Side-chain changes at the interface between a minibinder and an Amycolatopsis TetR-family protein

A binder for this site must cover a largely nonpolar helical surface while accommodating the histidines and charged side chains that lie within and around it. The target is a tetracycline repressor TetR C-terminal domain-containing protein from an unclassified Amycolatopsis, and the starting design is a 71-residue minibinder that meets it mainly through helix 3. All structures and binding outcomes described here are computed, not measured.

Target sequence: MGVCSVVPEAPPRERVLALVRAFREALLTHRDGARVYAGTHATGPNTLGLAGSLVGALREAGFDAVAALEKALLLMHFTTGHVLEEQAATGGEAYSHLSEVGEHFTTMNYADLFERGIRLMTTDLR

Starting binder sequence: MTIRERLKEFLRELLKDYDPEIVEEVLRLVDRFFDAFGDDDDVDDEENLRILYYAFYNIAINLIVLKQANN

Structure prediction before any mutation:
Amino acid sequence: MGVCSVVPEAPPRERVLALVRAFREALLTHRDGARVYAGTHATGPNTLGLAGSLVGALREAGFDAVAALEKALLLMHFTTGHVLEEQAATGGEAYSHLSEVGEHFTTMNYADLFERGIRLMTTDLR
Amino acid sequence: MTIRERLKEFLRELLKDYDPEIVEEVLRLVDRFFDAFGDDDDVDDEENLRILYYAFYNIAINLIVLKQANN
Repeated sequence: MGVCSVVPEAPPRERVLALVRAFREALLTHRDGARVYAGTHATGPNTLGLAGSLVGALREAGFDAVAALEKALLLMHFTTGHVLEEQAATGGEAYSHLSEVGEHFTTMNYADLFERGIRLMTTDLR
Repeated sequence: MTIRERLKEFLRELLKDYDPEIVEEVLRLVDRFFDAFGDDDDVDDEENLRILYYAFYNIAINLIVLKQANN
């Protein structure tokens, strides 16, 4: 049995999903990770690296450069906002600002909401 | 009413007391999202609409936080 070939790159959609899941996990690792992330500027090297990786996968999926960047930013905005909501919900404040929407979502599993959101936002990928 | 129109109406009401620049940005992101999908006239799926409400609400929250951080 020879050396296995390098594991093939996952399909572009799976790579996008993996990147945004990793981003969510990174933000959740710290008590106020999403708030700190937003406060330290979205243009740091780690943020640009993530955006570049997302754009690369989206370009491979067939998006042009502008569309790929816009979808990458959309996914990053969603992920950060989702973690902000999840972390604020333990303190109750974000719930009060969106009582109409908050009632719908305060009893739901945040991980499930995230997964459903990123899958819906990537349904146009193969 | 299309799902795009329902979502935009929801966001306008939700964000009516916020900075109009943020509202406009969120609405542009909605349009860009649906432009990538094409028209989705078959969406009577309330579950998809509910998830889209959640998704764009969180996008809006992030934009609000970013604006505050830059002040």

Mutations are always in the binder. Each mutant is made from, and compared with, the parent sequence, meaning the best design up to that point.

1. Judged against the parent sequence, N to Y at position 62 confers essentially no change in predicted binding. The helix 3 asparagine hydrogen-bonds to target H77 and touches T80, whereas tyrosine gives up that bond and rests against A38, H77 and T80. Binder F10 and L66 also lose contact with target V101 and A38, respectively, so gains and losses may cancel. The mutation is not kept.

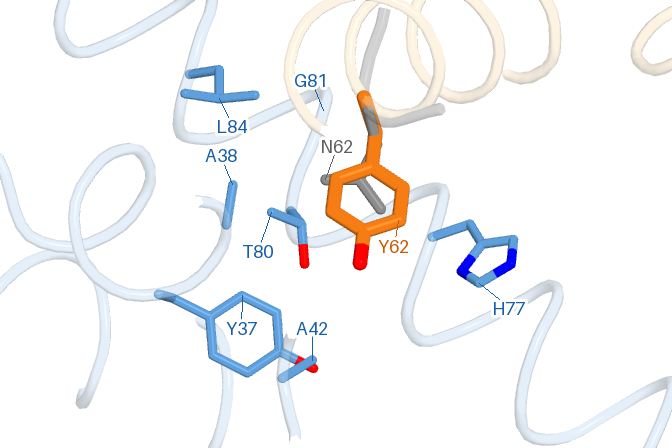
N to Y at position 62, with the old side chain in gray, the new one in orange and target residues, including A38, H77 and T80, in blue. Here and below, any dashes link polar atoms that lie close in one sampled model; only those that persist from model to model count as bonds in the text.

2. In this model, G to E at position 38 with A to V at position 55 appears to leave the binder better at binding the target. Loop position 38 makes no lasting contact in either form. On helix 3, alanine reaches only target F78, while valine also reaches G117 and M121, plausibly filling space left by the glycine's lack of a side chain. Neither mutation is tested alone, and both are carried forward.

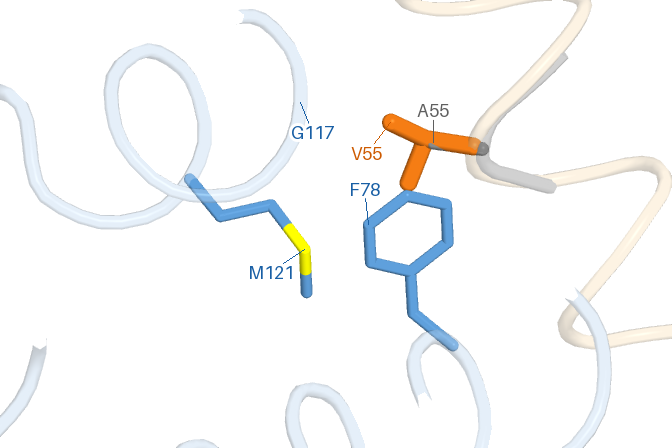
A to V at position 55, with target F78, G117 and M121.

3. Y to H at position 54 improves predicted binding. Both rings sit on helix 3 against target F78, H82, F105 and L113 and hydrogen-bond to H82. Elsewhere, binder F33 regains a contact with target L74 that was lost in the previous step. The smaller ring may fit more easily, although its unchanged partners do not explain the gain. This mutant becomes the parent sequence.

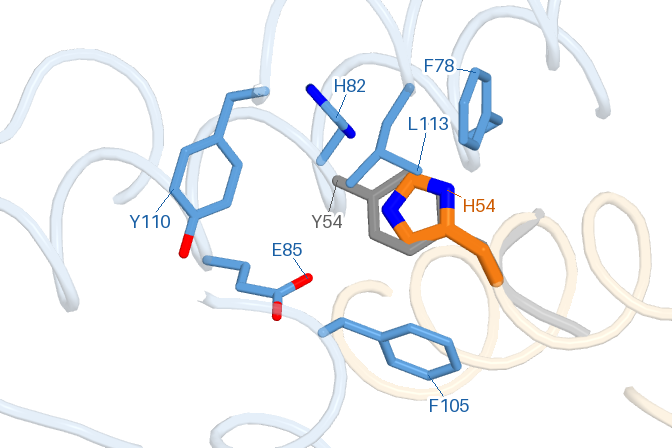
Y to H at position 54, with target F78, H82, F105 and L113.

4. The mutant carrying N to D at position 58 and L to I at position 66 is predicted to bind about as well as the parent sequence. Both positions are on helix 3. Aspartate retains asparagine's contacts with target F78, G81 and H82, but replaces a hydrogen bond to E85 with a close approach of negative charges. Leucine lies against target A38 and H41, while isoleucine only grazes A38 and H77. These apparent drawbacks are not reflected in the outcome. Neither mutation is kept.

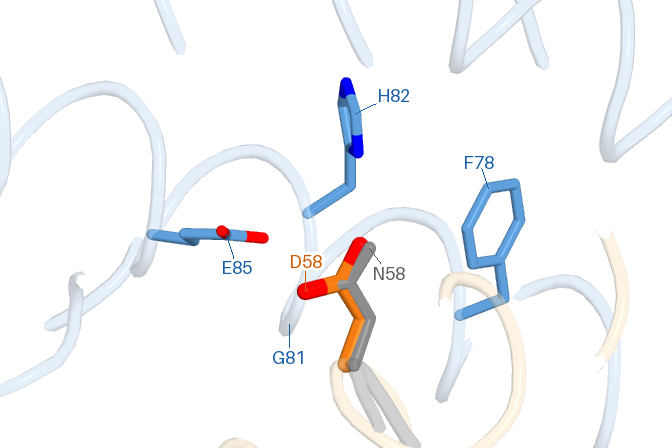
N to D at position 58, with target F78, G81, H82 and E85.

5. On this prediction, R to P at position 32 with I to W at position 59 would make binding much weaker. In the parent sequence, R32 on helix 2 forms a salt bridge with target E70, and I59 on helix 3 nestles among target L74, H77 and F78. The mutant cannot be placed reliably on the target. Proline may disrupt its helix, tryptophan may be too bulky, or both. The pair is discarded.

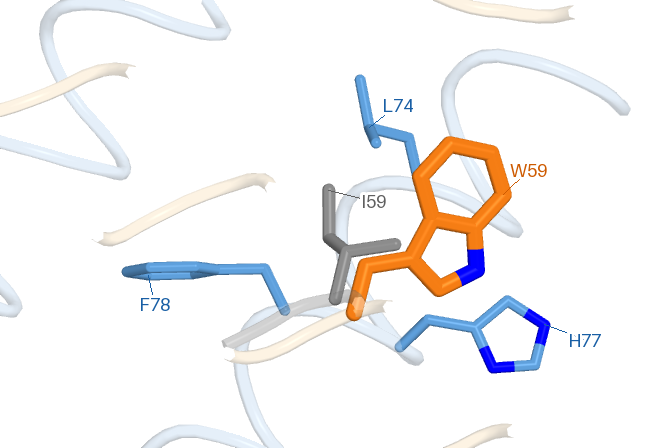
I to W at position 59, with target L74, H77 and F78.

6. Relative to the parent sequence, R to H at position 32 with I to L at position 59 confers greatly diminished predicted binding. Histidine still touches target E70 but forms no salt bridge. Leucine keeps target L74 and H77 but loses F78, suggesting that branching matters even at equal size. The two effects cannot be separated, and neither mutation is retained.

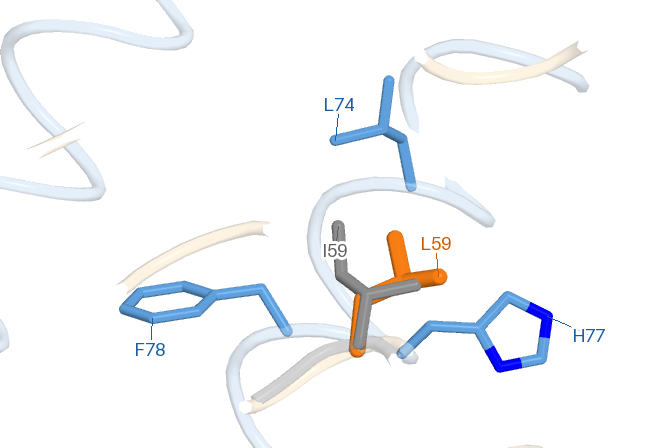
I to L at position 59, with target L74, H77 and F78.

7. In this model, I to Q at position 59 appears to leave the binder far worse at binding the target. No dependable bound arrangement emerges, so the new contacts are unknown. This single mutation shows that the position is sensitive in itself, probably because a polar amide is a poor substitute for hydrocarbon beside target L74 and F78. Isoleucine stays.

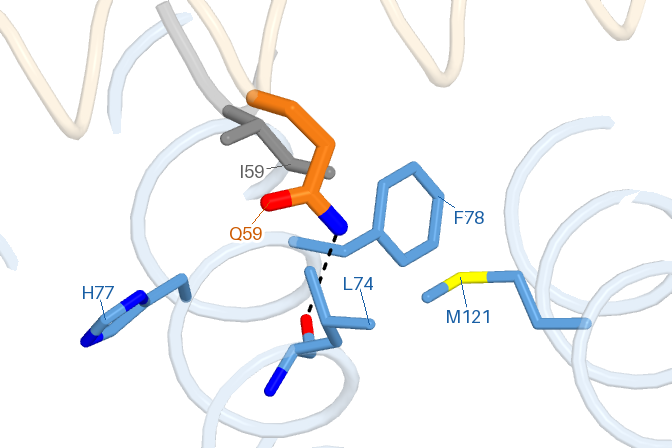
I to Q at position 59, with target L74, H77, F78 and M121.

8. L to W at position 14 with D to L at position 40 weakens predicted binding. On helix 1, tryptophan exchanges leucine's contact with target L98 for one with H97. Loop position 40, previously without a stable partner, now reaches target L120. Despite that addition, binder I59 loses target L74, which may signal a disturbed fit at the center of the interface. Both mutations are dropped.

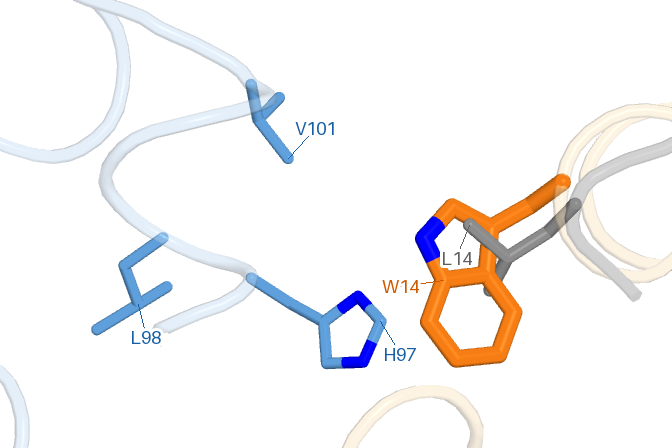
L to W at position 14, with target H97, L98 and V101.

9. The mutant with L to I at position 14 and L to F at position 52 is predicted to bind the target worse. Residue 14 shifts from target L98 to V101, while residue 52 on helix 3 gains bulk but still meets only target L120. Both replacements at position 14 thus lose L98, a possible shared cause, though neither is tested alone. The parent sequence stands.

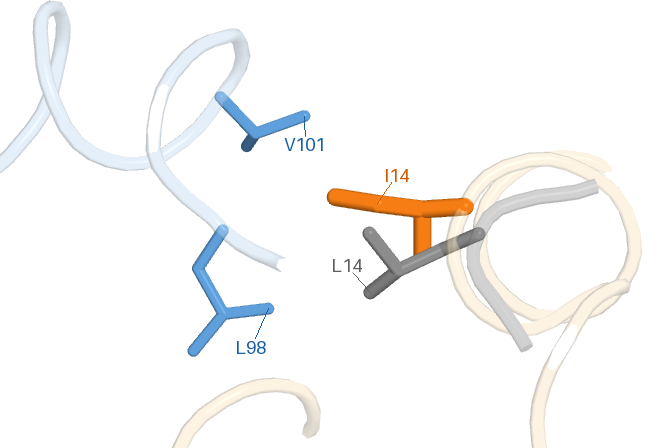
L to I at position 14, with target L98 and V101.

10. On this prediction, R to S at position 32 with N to Y at position 62 would make binding stronger. Serine replaces the salt bridge to target E70 with a hydrogen bond. Tyrosine loses the hydrogen bond to target H77 but spreads beyond H77 and T80 to A38 and L84. Since tyrosine alone makes little difference in the starting design, the gain may come from serine, from the pairing or from the altered background. Both mutations enter the parent sequence.

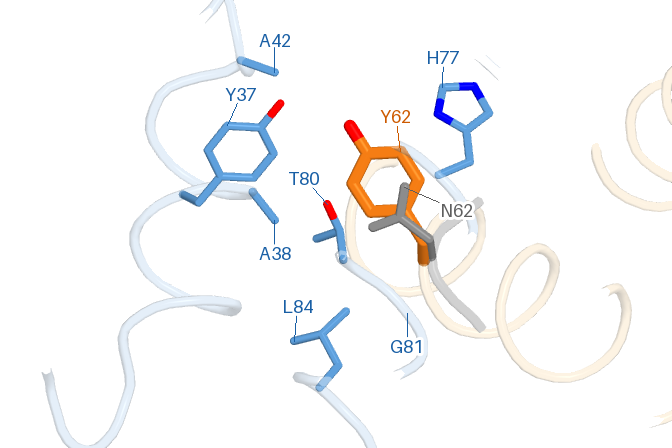
N to Y at position 62, with target A38, H77, T80 and L84.

11. Judged against the parent sequence, I to K at position 61 confers sharply diminished predicted binding. The helix 3 isoleucine covers target L84, E85 and Y95. Lysine forms a salt bridge with E85 but abandons the other two, and the charge pair apparently cannot repay the lost nonpolar burial. The mutation is rejected.

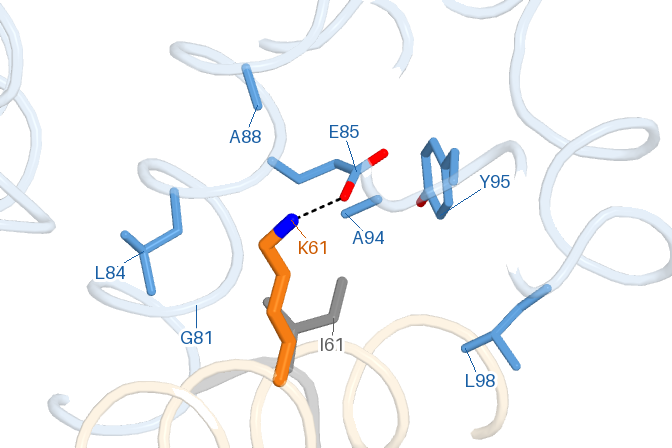
I to K at position 61, with target L84, E85 and Y95.

12. In this model, L to V at position 29 appears to leave the binder much worse at binding the target. Either residue contacts target L74 from helix 2, and binder Y53 gains a contact with target F105, so the contacts do not account for the drop. Valine's shorter reach or lower helix propensity may be responsible. Leucine is retained.

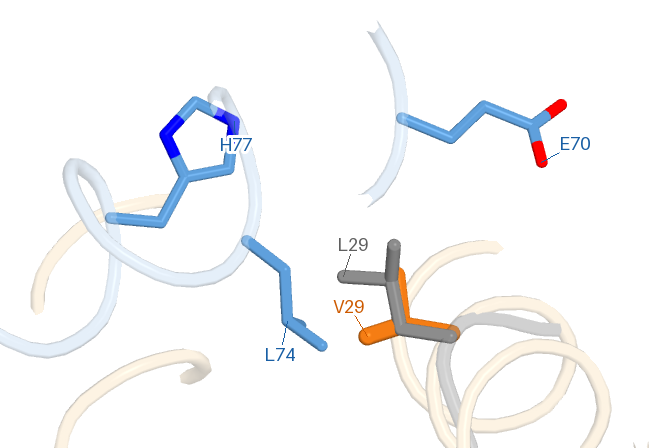
L to V at position 29, with target E70, L74 and H77.

13. Y to L at position 62 has no appreciable effect on predicted binding. Leucine preserves the contacts with target H77, T80 and L84 and loses only A38, suggesting that this patch does not require an aromatic ring. The parent sequence keeps tyrosine.

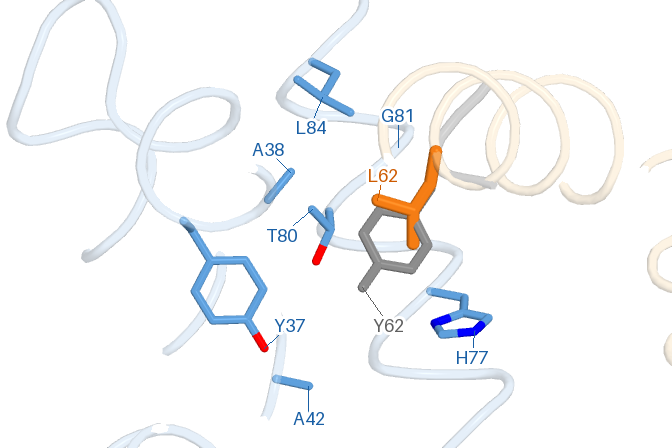
Y to L at position 62, with target A38, H77, T80 and L84.

14. The mutant with S to A at position 32 and N to D at position 70 is expected to bind about as well as the parent sequence. Alanine touches target E70 without serine's hydrogen bond, which therefore seems dispensable. Near the end of helix 3, aspartate maintains asparagine's hydrogen bond to target H41. Neither mutation is adopted.

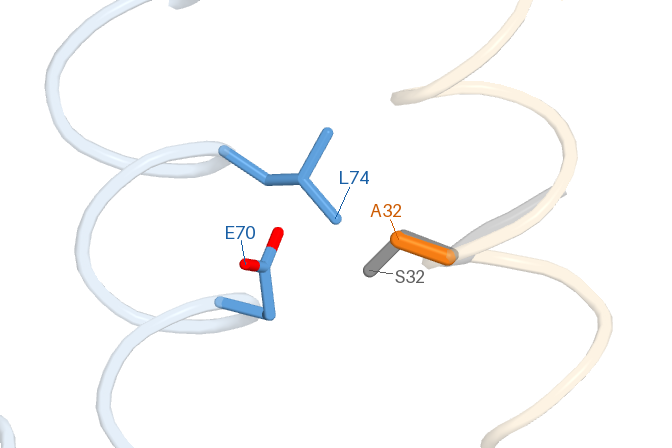
S to A at position 32, with target E70 and L74.

15. On this prediction, H to Y at position 54 with N to F at position 58 would make binding weaker. Tyrosine keeps target F78, F105 and L113 and adds a hydrogen bond to H82, which histidine no longer makes in this background. Phenylalanine stays against target F78, G81 and H82 but offers E85 a nonpolar ring in place of a hydrogen bond. Reversing the mutation from mutant 3 probably contributes, while phenylalanine's share is unknown. Both are discarded.

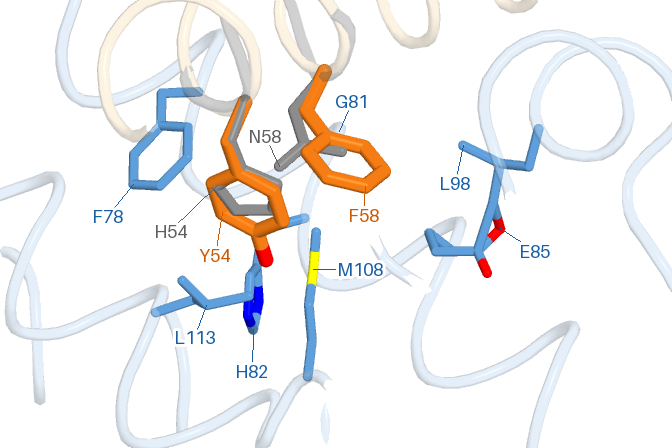
H to Y at position 54 and N to F at position 58, with target F78, G81, H82, E85 and L113.

16. Compared with the parent sequence, Y to K at position 57 with N to A at position 58 confers little change in predicted binding. The helix 3 tyrosine hydrogen-bonds to target E85 and spans L98, V101, G102 and F105. Lysine reaches only L98 and E85, forming a salt bridge with the latter. Alanine keeps target F78, G81 and H82 but cannot hydrogen-bond to E85. The new charge pair may offset these losses. The parent sequence is unchanged.

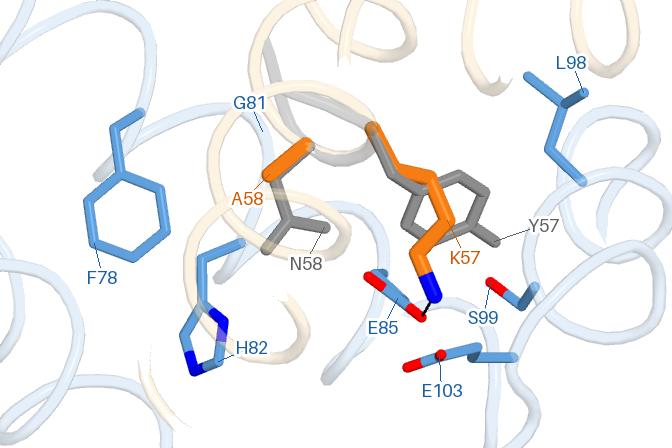
Y to K at position 57 and N to A at position 58, with target F78, G81, H82, E85 and L98.

The best design is mutant 10, which is predicted to bind far better than the starting design, through a confidently modelled interface. It carries R to S at position 32, G to E at position 38, Y to H at position 54, A to V at position 55 and N to Y at position 62.

Final binder sequence: MTIRERLKEFLRELLKDYDPEIVEEVLRLVDSFFDAFEDDDDVDDEENLRILYHVFYNIAIYLIVLKQANN

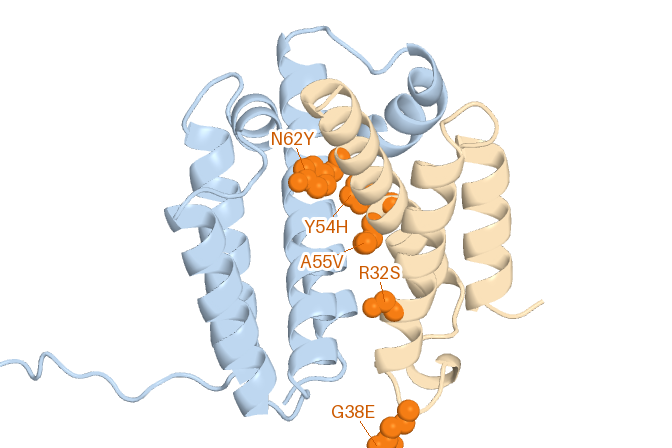
The final complex, with the target in pale blue, the binder in pale orange and side chains that differ from the start as orange spheres.

The predictions favor a binder whose helix 3 presents closely fitted nonpolar side chains: isoleucine at 59 against target H77 and F78, and isoleucine at 61 against target L84 and Y95. Leucine at 29 supports them from helix 2, on target L74, and histidine is preferred to tyrosine at 54, beside target F78, F105 and L113. Paired mutations suggest, less firmly, valine at 55 near target G117 and M121, and leucine at 14 on target L98. At 62, tyrosine and leucine cover target H77, T80 and L84 about equally well.

Polar contacts appear more interchangeable. Serine or alanine serves at 32, asparagine or aspartate at 70, and target E85 accepts either hydrogen bonds from binder Y57 and N58 or a salt bridge from K57. The predictions disfavor polar or charged replacements at 59 and 61, and they caution against assuming that similar nonpolar residues are equivalent, since even valine for leucine at 29 carries a large computed cost.